# Designing a nanobody against glycine cleavage system H protein

Target, bacterial glycine cleavage system H protein: MSNPNLKFARTHEWVLSEGETAKVGISDFAVKELTDLVFMQLPGVGSEMKVGEVFGEVESVKAVSDLYGPVSGTVAAVNSELPGNLQWLSDDPFGKGWIAEIKLADRKELEALMSQDEYVKFCESQAH

Starting nanobody, numbered sequentially along the chain: QVQLVESGGGLVQAGGSLRLSCAASGFTSDLLLMRWYRQAPGKEREWVAAIYSDSDGTYYADSVKGRFTISRDNAKNTVYLQMNSLKPEDTAVYYCNVMDLGSWPNPPQYWGQGTQVTVSA

Computed backbone of the complex, before any changes:
């Protein structure tokens, strides 16, 4: 069953909104594509997230991927345990795998993001 | 090769309006995130507005909401910034930025040379 509050950016960040706040992470597709994750740089609490701007970084043995803001907002909290528990990105990508919680600048920004069904089709069009 | 050319800047009195254009060429992907930034002398570059090439959703910095409108014309490969109710604080060089979302990780970004907007009191 799709969750209407779960949206995806084309750069593979997910956004799970609840009222004026949202949690942000990277999708399970992105985790599979990067493989063996070894490092994550979290954003700073109080920093601003802007659409398409780098807010963090994840590294695997194969690649470094910047994390791009899927929506605009102010970082209210970060998952400080996540860099020491990167397996959560694979095991529970939309739960324990959250990276940052933000106060949304404008909830209407979510309308430009993909639903989960749209995101699945998008990932299939990017076929390996 | 990718090129971004901004136009439409100028000198305007407070309360006035300007329309900026950014003509884009040379992209092989039709999946773009198009943005406007601005930079005043001695300050860091500031994100202003964004729009995807395939969506009508728009994004704005708080400082410009209600006064600025971003739009696009995909047939002309052009993004616009309509700036109304201009204030002296809006004085800056305005830059077009495009992120090519046709690749991942690390989609490439491109910048224009900028166009000056000066708002007099």
């Amino acid at each position: 069953m799709s969750n209407p509050n779960l949206k995806f950016a084309r750069t593979h960040e997910w956004v799970l909104s609840e009222g004026e706040t949202a949690k942000v992470g990277i999708s399970d597709f992105a985790v599979k594509e990067l493989t063996d994750l070894v490092f994550m740089q979290l954003p700073g609490v109080g920093s601003e997230m802007k659409v398409g701007e780098v807010f963090g970084e994840v590294e695997s043995v194969k690649a470094v991927s910047d994390l791009y803001g899927p929506v605009s907002g102010t970082v209210a909290a970060v998952n400080s345990e996540l860099p020491g528990n990167l397996q959560w990105l694979s095991d529970d990508p939309f739960g324990k795998g959250w990276i940052a919680e933000i106060k949304l600048a404008d909830r209407k920004e979510l309308e430009a993001l993909m639903s989960q069904d749209e995101y699945v089709k998008f990932c299939e069009s990017q076929a390996h | 090769q990718v090129q971004l050319v901004e136009s439409g800047g100028g000198l305007v009195q407070a309360g006035g309006s300007l329309r900026l254009s950014c003509a884009a060429s040379g992209f092989t992907s039709d999946l773009l995130l198009m943005r406007w930034y601005r930079q005043a002398p001695g300050k860091e570059r500031e994100w202003v507005a964004a729009i995807y090439s395939d969506s009508d959703g728009t994004y704005y910095a708080d400082s410009v909401k209600g006064r600025f409108t971003i739009s696009r014309d995909n047939a002309k490969n052009t993004v616009y910034l309509q700036m109304n109710s201009l204030k002296p604080e809006d004085t800056a060089v305005y830059y077009c930025n495009v992120m090519d979302l046709g690749s991942w990780p690390n989609p490439p970004q491109y910048w224009g040379q900028g166009t000056q907007v000066t708002v007099s009191a």

All structures and binding outcomes here are computed predictions, and none has been measured.

## Round 1: Y59H, P107I and Q109K

The variant carrying Y59H, P107I and Q109K is predicted to enhance affinity, and it becomes the current lead. In the binder's CDR2, Y59 rested against target V51, E109 and A112 and hydrogen-bonded to the E109 backbone. H59 gives up A112, keeps the other neighbors and hydrogen-bonds to E109.

In CDR3, I107 takes over the proline's contact with target Y68, while K109 hydrogen-bonds to that tyrosine, which Q109 only grazed. Binder W47 gains a hydrogen bond to the target's V51 backbone, although binder N106 loses its own to target V64 and D66. This round cannot apportion credit among the changes.

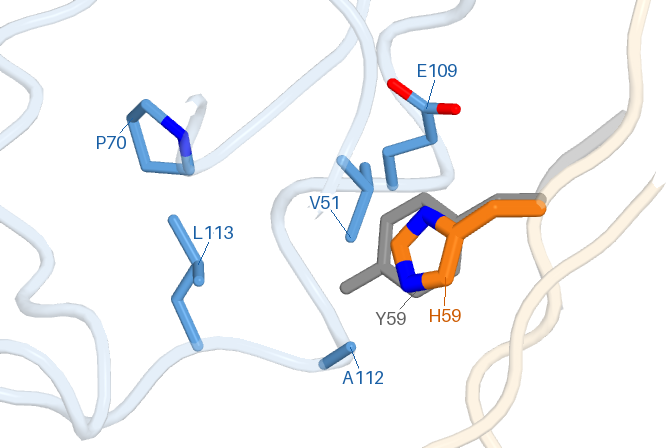
Y59H beside target V51, E109 and A112, with the old side chain gray, the new one orange and target residues blue. The close-ups each come from a single predicted structure, whose polar contacts are dashed; the text follows the consensus of the predictions, so the two can differ.

## Round 2: D30S

In the D30S variant, modelled binding is about as strong as in the current lead, which is retained. Neither side chain at this CDR1 position makes lasting contact with the target, so the charge probably matters little.

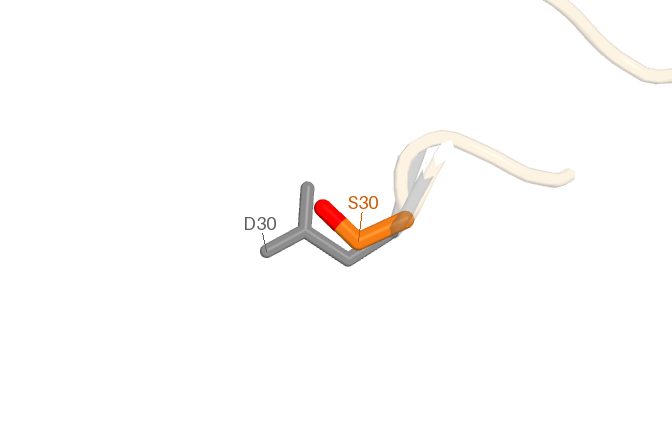
D30S, with no target residue close enough to draw.

## Round 3: L101F

According to the prediction, L101F makes the binder much worse at holding the target, and it is discarded. Both side chains at this CDR3 position lie against target R10, but with phenylalanine present, binder L31 loses its contact with that arginine. The rigid ring may disturb a surface that the leucines share comfortably.

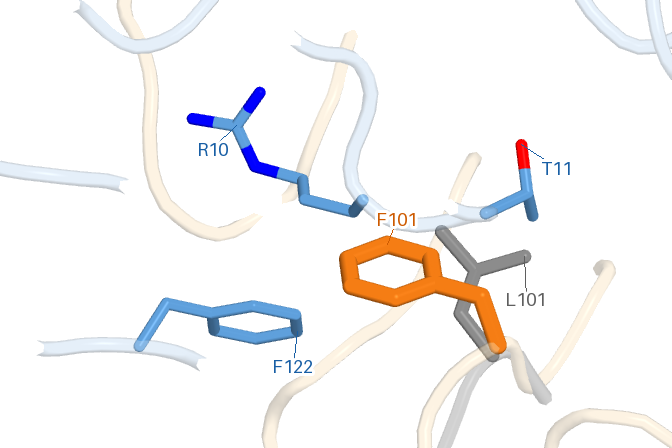
L101F near target R10, T11 and F122.

## Round 4: G102A

With G102A in place, the binder is expected to bind more tightly, and the change joins the current lead. The CDR3 glycine has no stable contact and alanine merely brushes target Q126, so contacts hardly explain the gain. Alanine restricts backbone motion and may steady the loop.

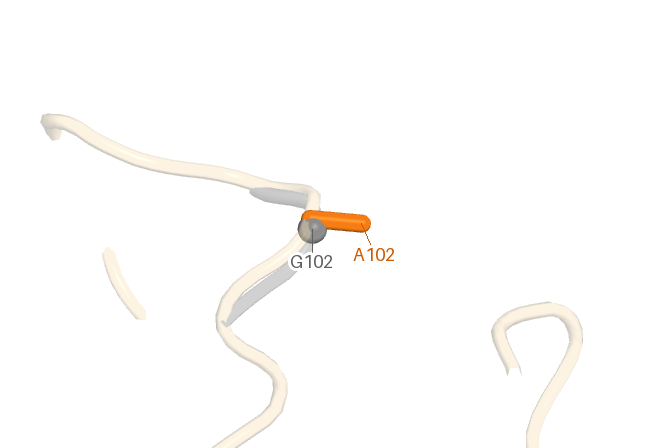
G102A, with no target residue within drawing range.

## Round 5: H59Y

The H59Y variant probably binds worse, the model suggests, so histidine stays. Tyrosine regains target A112 but lacks the hydrogen bond to target E109, and binder L33 and W47 lose their hold on target V51. This reversal isolates one change from round 1: the smaller ring appears to pair with the glutamate while leaving its neighbors room.

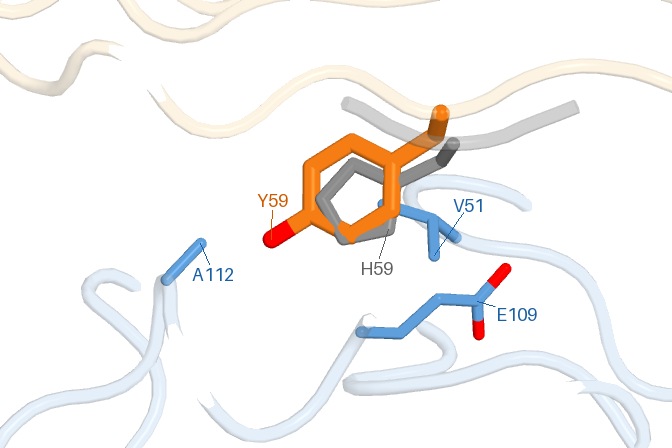
H59Y beside target V51, E109 and A112.

## Round 6: R35I

R35I is predicted to strengthen binding and is carried into the current lead. The CDR1 arginine hydrogen-bonded to the target's G52 backbone, whereas isoleucine only skims target V51 and G52. Meanwhile, binder Y52 gains contact with target A112. A long, charged side chain may cost more to accommodate here than its hydrogen bond repays.

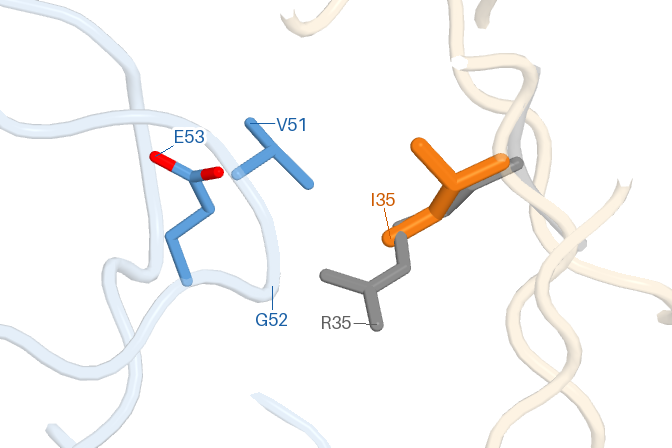
R35I facing target V51, G52 and E53.

## Round 7: I35V, S55P and G57I

The combination of I35V, S55P and G57I is predicted to lower affinity sharply and is dropped. Binder V35 and P55 lose the faint contacts of their predecessors. In CDR2, I57 settles against target A112, but binder Y52 loses that partner and binder D54 loses its salt bridge to target R10. Proline and a branched residue could distort this turn, though no single change can be blamed.

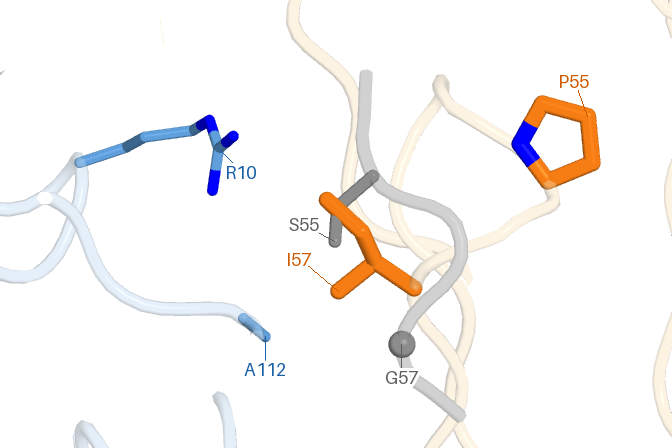
G57I and S55P near target R10 and A112.

## Round 8: L33F

In the L33F variant, computed binding is weaker than in the current lead, so leucine remains. The CDR1 ring extends leucine's contact with target V51 to target G52, but binder Y52 loses V51. The extra bulk seems to displace a useful neighbor.

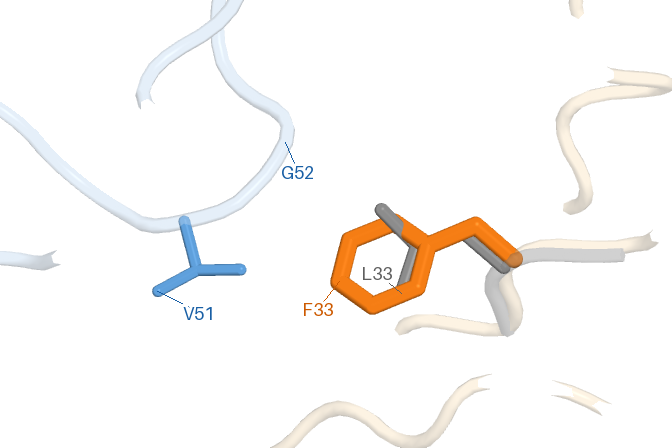
L33F against target V51 and G52.

## Round 9: Y52D

According to the prediction, Y52D leaves the binder far less able to hold the target, and it is rejected. The CDR2 tyrosine spans target R10, V51 and A112, while the variant yields no reliable binding arrangement. Aspartate might seem a natural partner for arginine, but it probably cannot replace a broad ring on this partly nonpolar surface.

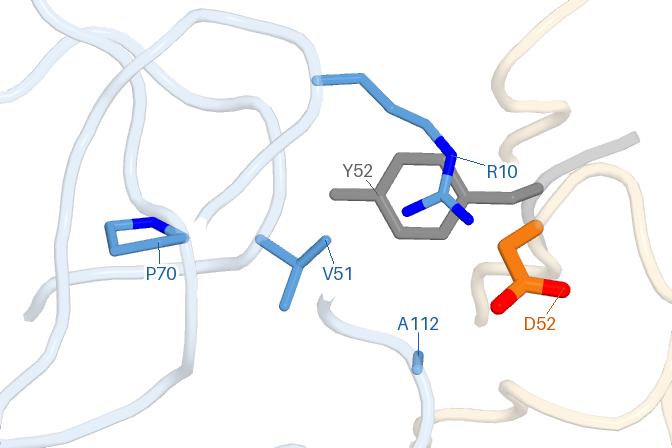
Y52D, superimposed on the earlier design's pose, near target R10, V51 and A112.

## Round 10: L33V, W104K and I107A

With L33V, W104K and I107A together, the binder is expected to bind far more loosely, and the current lead stands. The model cannot place the variant with confidence. In the lead, binder L33 covers target V51 and binder I107 covers target Y68. W104, in CDR3, nestles among target T11, H12, A30, E33 and L34 and hydrogen-bonds to the T11 backbone. Losing this large ring is a plausible cause, but it is not tested alone.

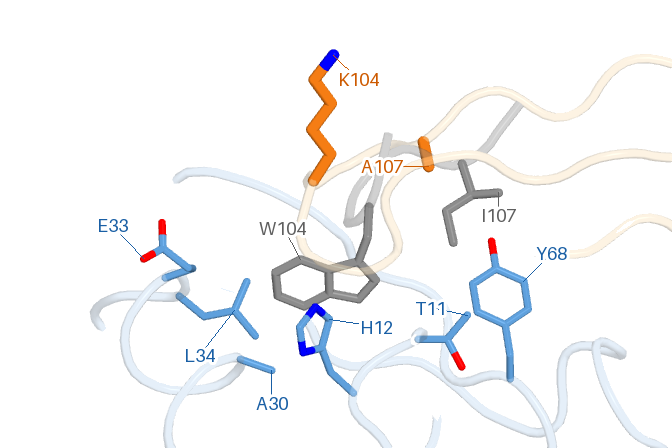
W104K and I107A with target T11, H12, A30, E33, L34 and Y68.

## Round 11: H59Y, A102D and P105R

The variant with H59Y, A102D and P105R probably binds much worse, by the model's estimate, and is set aside. Binder Y59 again lacks the hydrogen bond to target E109. In CDR3, D102 finds no partner, and R105 trades the proline's contact with target L34 for a glancing one with target S65. Binder L31 and L101 also leave target R10. Round 5 implicates the tyrosine, while the new charges may add to the loss.

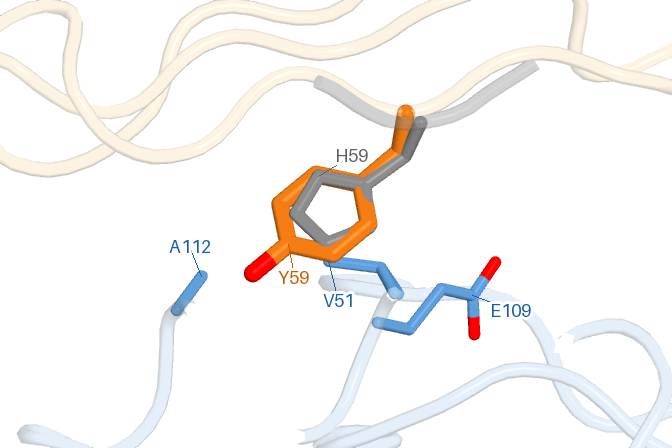
H59Y with target V51, E109 and A112.

## Round 12: I107Y

The expectation is that I107Y weakens binding, so isoleucine is kept. Tyrosine retains target Y68, adds a backbone hydrogen bond with it and reaches target T11. However, binder L31 and L101 come away from target R10, where binder L32 now sits. The added contacts apparently fail to offset this rearrangement.

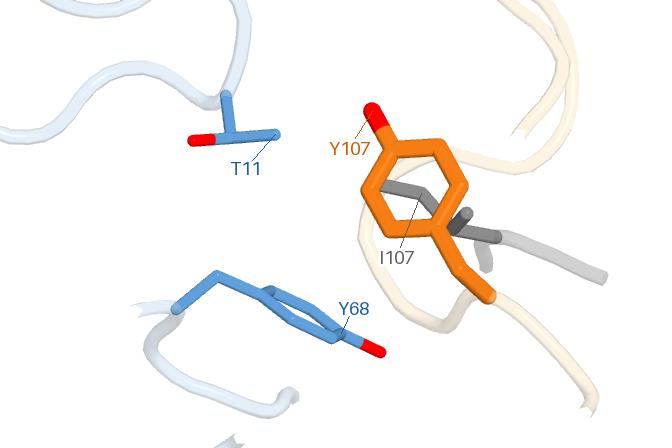
I107Y beside target T11 and Y68.

## Round 13: L33F, I35Y and D54G

The variant combining L33F, I35Y and D54G is predicted to have much lower affinity and goes no further. Binder F33 and Y35 both press on target G52, with Y35 hydrogen-bonding to its backbone. G54 abandons the salt bridge to target R10, binder Y52 also leaves R10, and the binder shifts position. Crowding and the lost charge pair may both contribute.

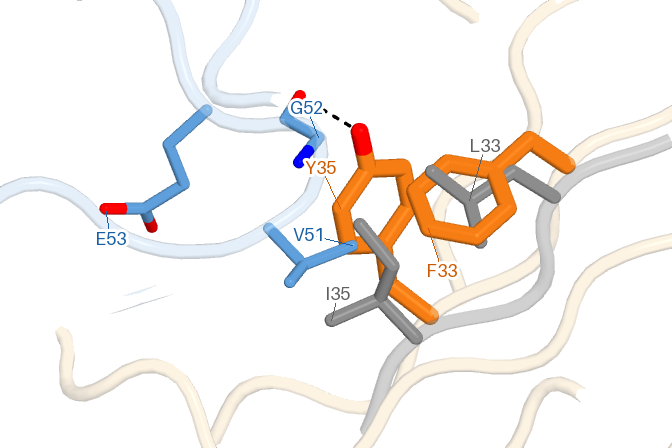
L33F and I35Y facing target V51, G52 and E53.

## Round 14: M99V

In the M99V variant, modelled binding is weaker than in the current lead, so methionine stays. At the base of CDR3, methionine lies across target G52 and Y68, which valine scarcely reaches. Binder framework residues Y37 and W47 also lose packing against target E53. This position seems to need length.

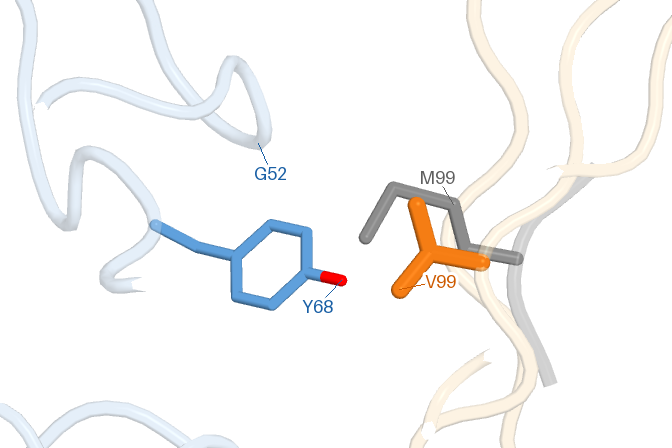
M99V near target G52 and Y68.

## Round 15: L33Y, Y52M and L101F

According to the prediction, L33Y, Y52M and L101F together greatly weaken the binder's hold, and none is kept. Binder Y33 touches target G52 in place of V51, and binder M52 retains only target R10, losing V51 and A112. Binder F101 moves from R10 to target T11. L101F is costly alone in round 3, so the share of the other changes is uncertain.

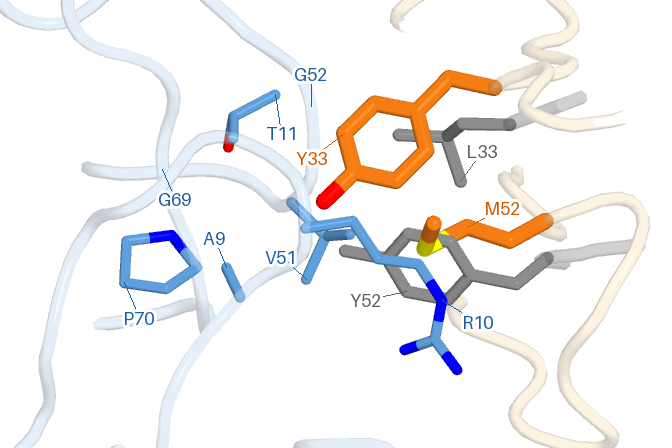
Y52M and L33Y among target R10, T11, V51 and G52.

## Round 16: Y52F, S55D and I107K

With Y52F, S55D and I107K, the binder is expected to bind far less tightly, leaving the current lead unchanged. Binder F52 loses target A112. Binder D55 leans on target R10 without forming a salt bridge, and binder K107 adds target T11 to Y68. Binder L31, L33 and M99 lose target R10, V51 and G52, respectively. The new contacts may come at the expense of better ones.

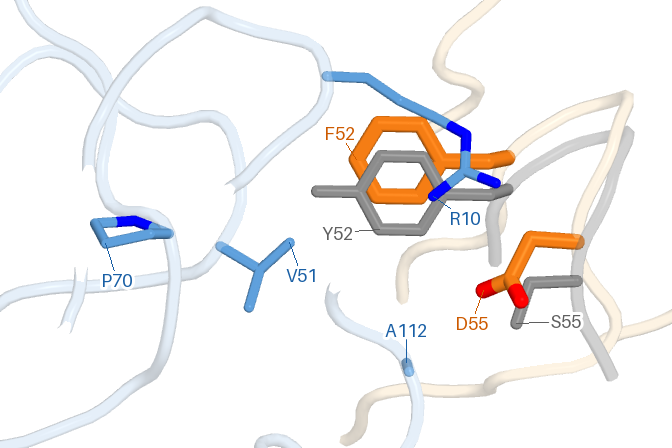
Y52F and S55D near target R10, V51 and A112.

## Round 17: S55G

The S55G variant probably binds about equally well in the model and is not adopted. Serine only grazes target R10 and A112, and glycine still grazes R10. Binder L33 loses target V51 and binder Y52 loses target A112, so these losses alone need not be costly.

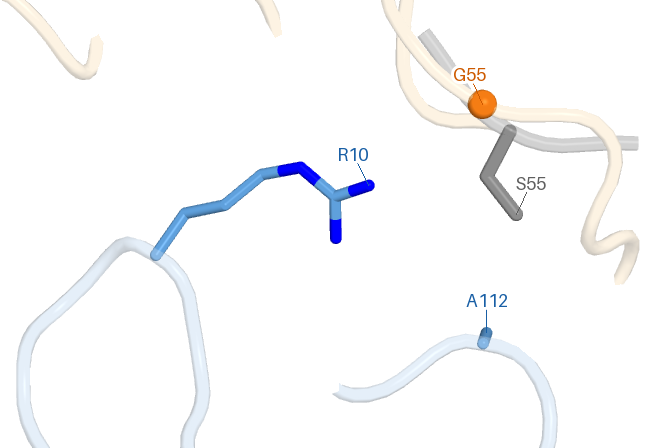
S55G near target R10 and A112.

## The final design and what the target wants

The best design is the lead from round 6, carrying R35I, Y59H, G102A, P107I and Q109K. It is predicted to bind far better than the starting nanobody, with a confidently modelled interface.

Final sequence: QVQLVESGGGLVQAGGSLRLSCAASGFTSDLLLMIWYRQAPGKEREWVAAIYSDSDGTHYADSVKGRFTISRDNAKNTVYLQMNSLKPEDTAVYYCNVMDLASWPNIPKYWGQGTQVTVSA

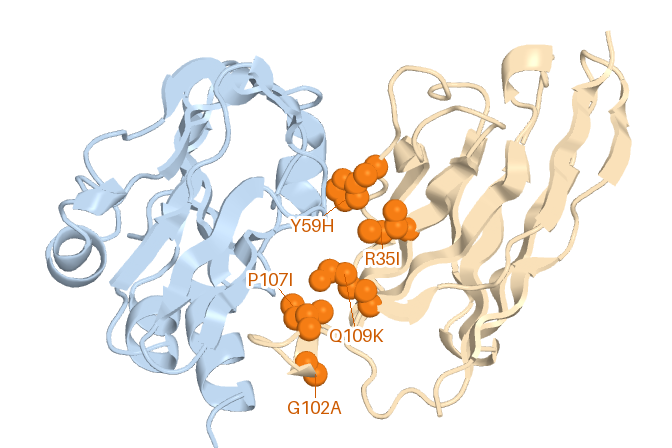
The final complex, with the target pale blue, the binder pale orange and side chains that differ from the start as orange spheres.

Around target R10, the predictions favor binder leucines at 31 and 101, an acidic partner at 54 and a tyrosine at 52 that also reaches target V51 and A112. Beside target V51 and G52, they favor medium aliphatic residues at binder positions 33 and 35, with histidine at 59 pairing with target E109. Target Y68 suits a long methionine at binder position 99 and isoleucine at 107, and alanine is preferred to glycine at binder position 102.

Binder W104 makes the broadest contact, around target T11 and L34, though its contribution is never isolated. The binder's framework adds Y37 and W47 near target E53, and K65 paired with target D106.

The predictions disfavor aromatic bulk at binder positions 33, 59, 101 and 107, arginine at 35, aspartate at 52 and a shortened side chain at 99. An added contact is of doubtful value when it pushes neighboring residues off target R10 or V51.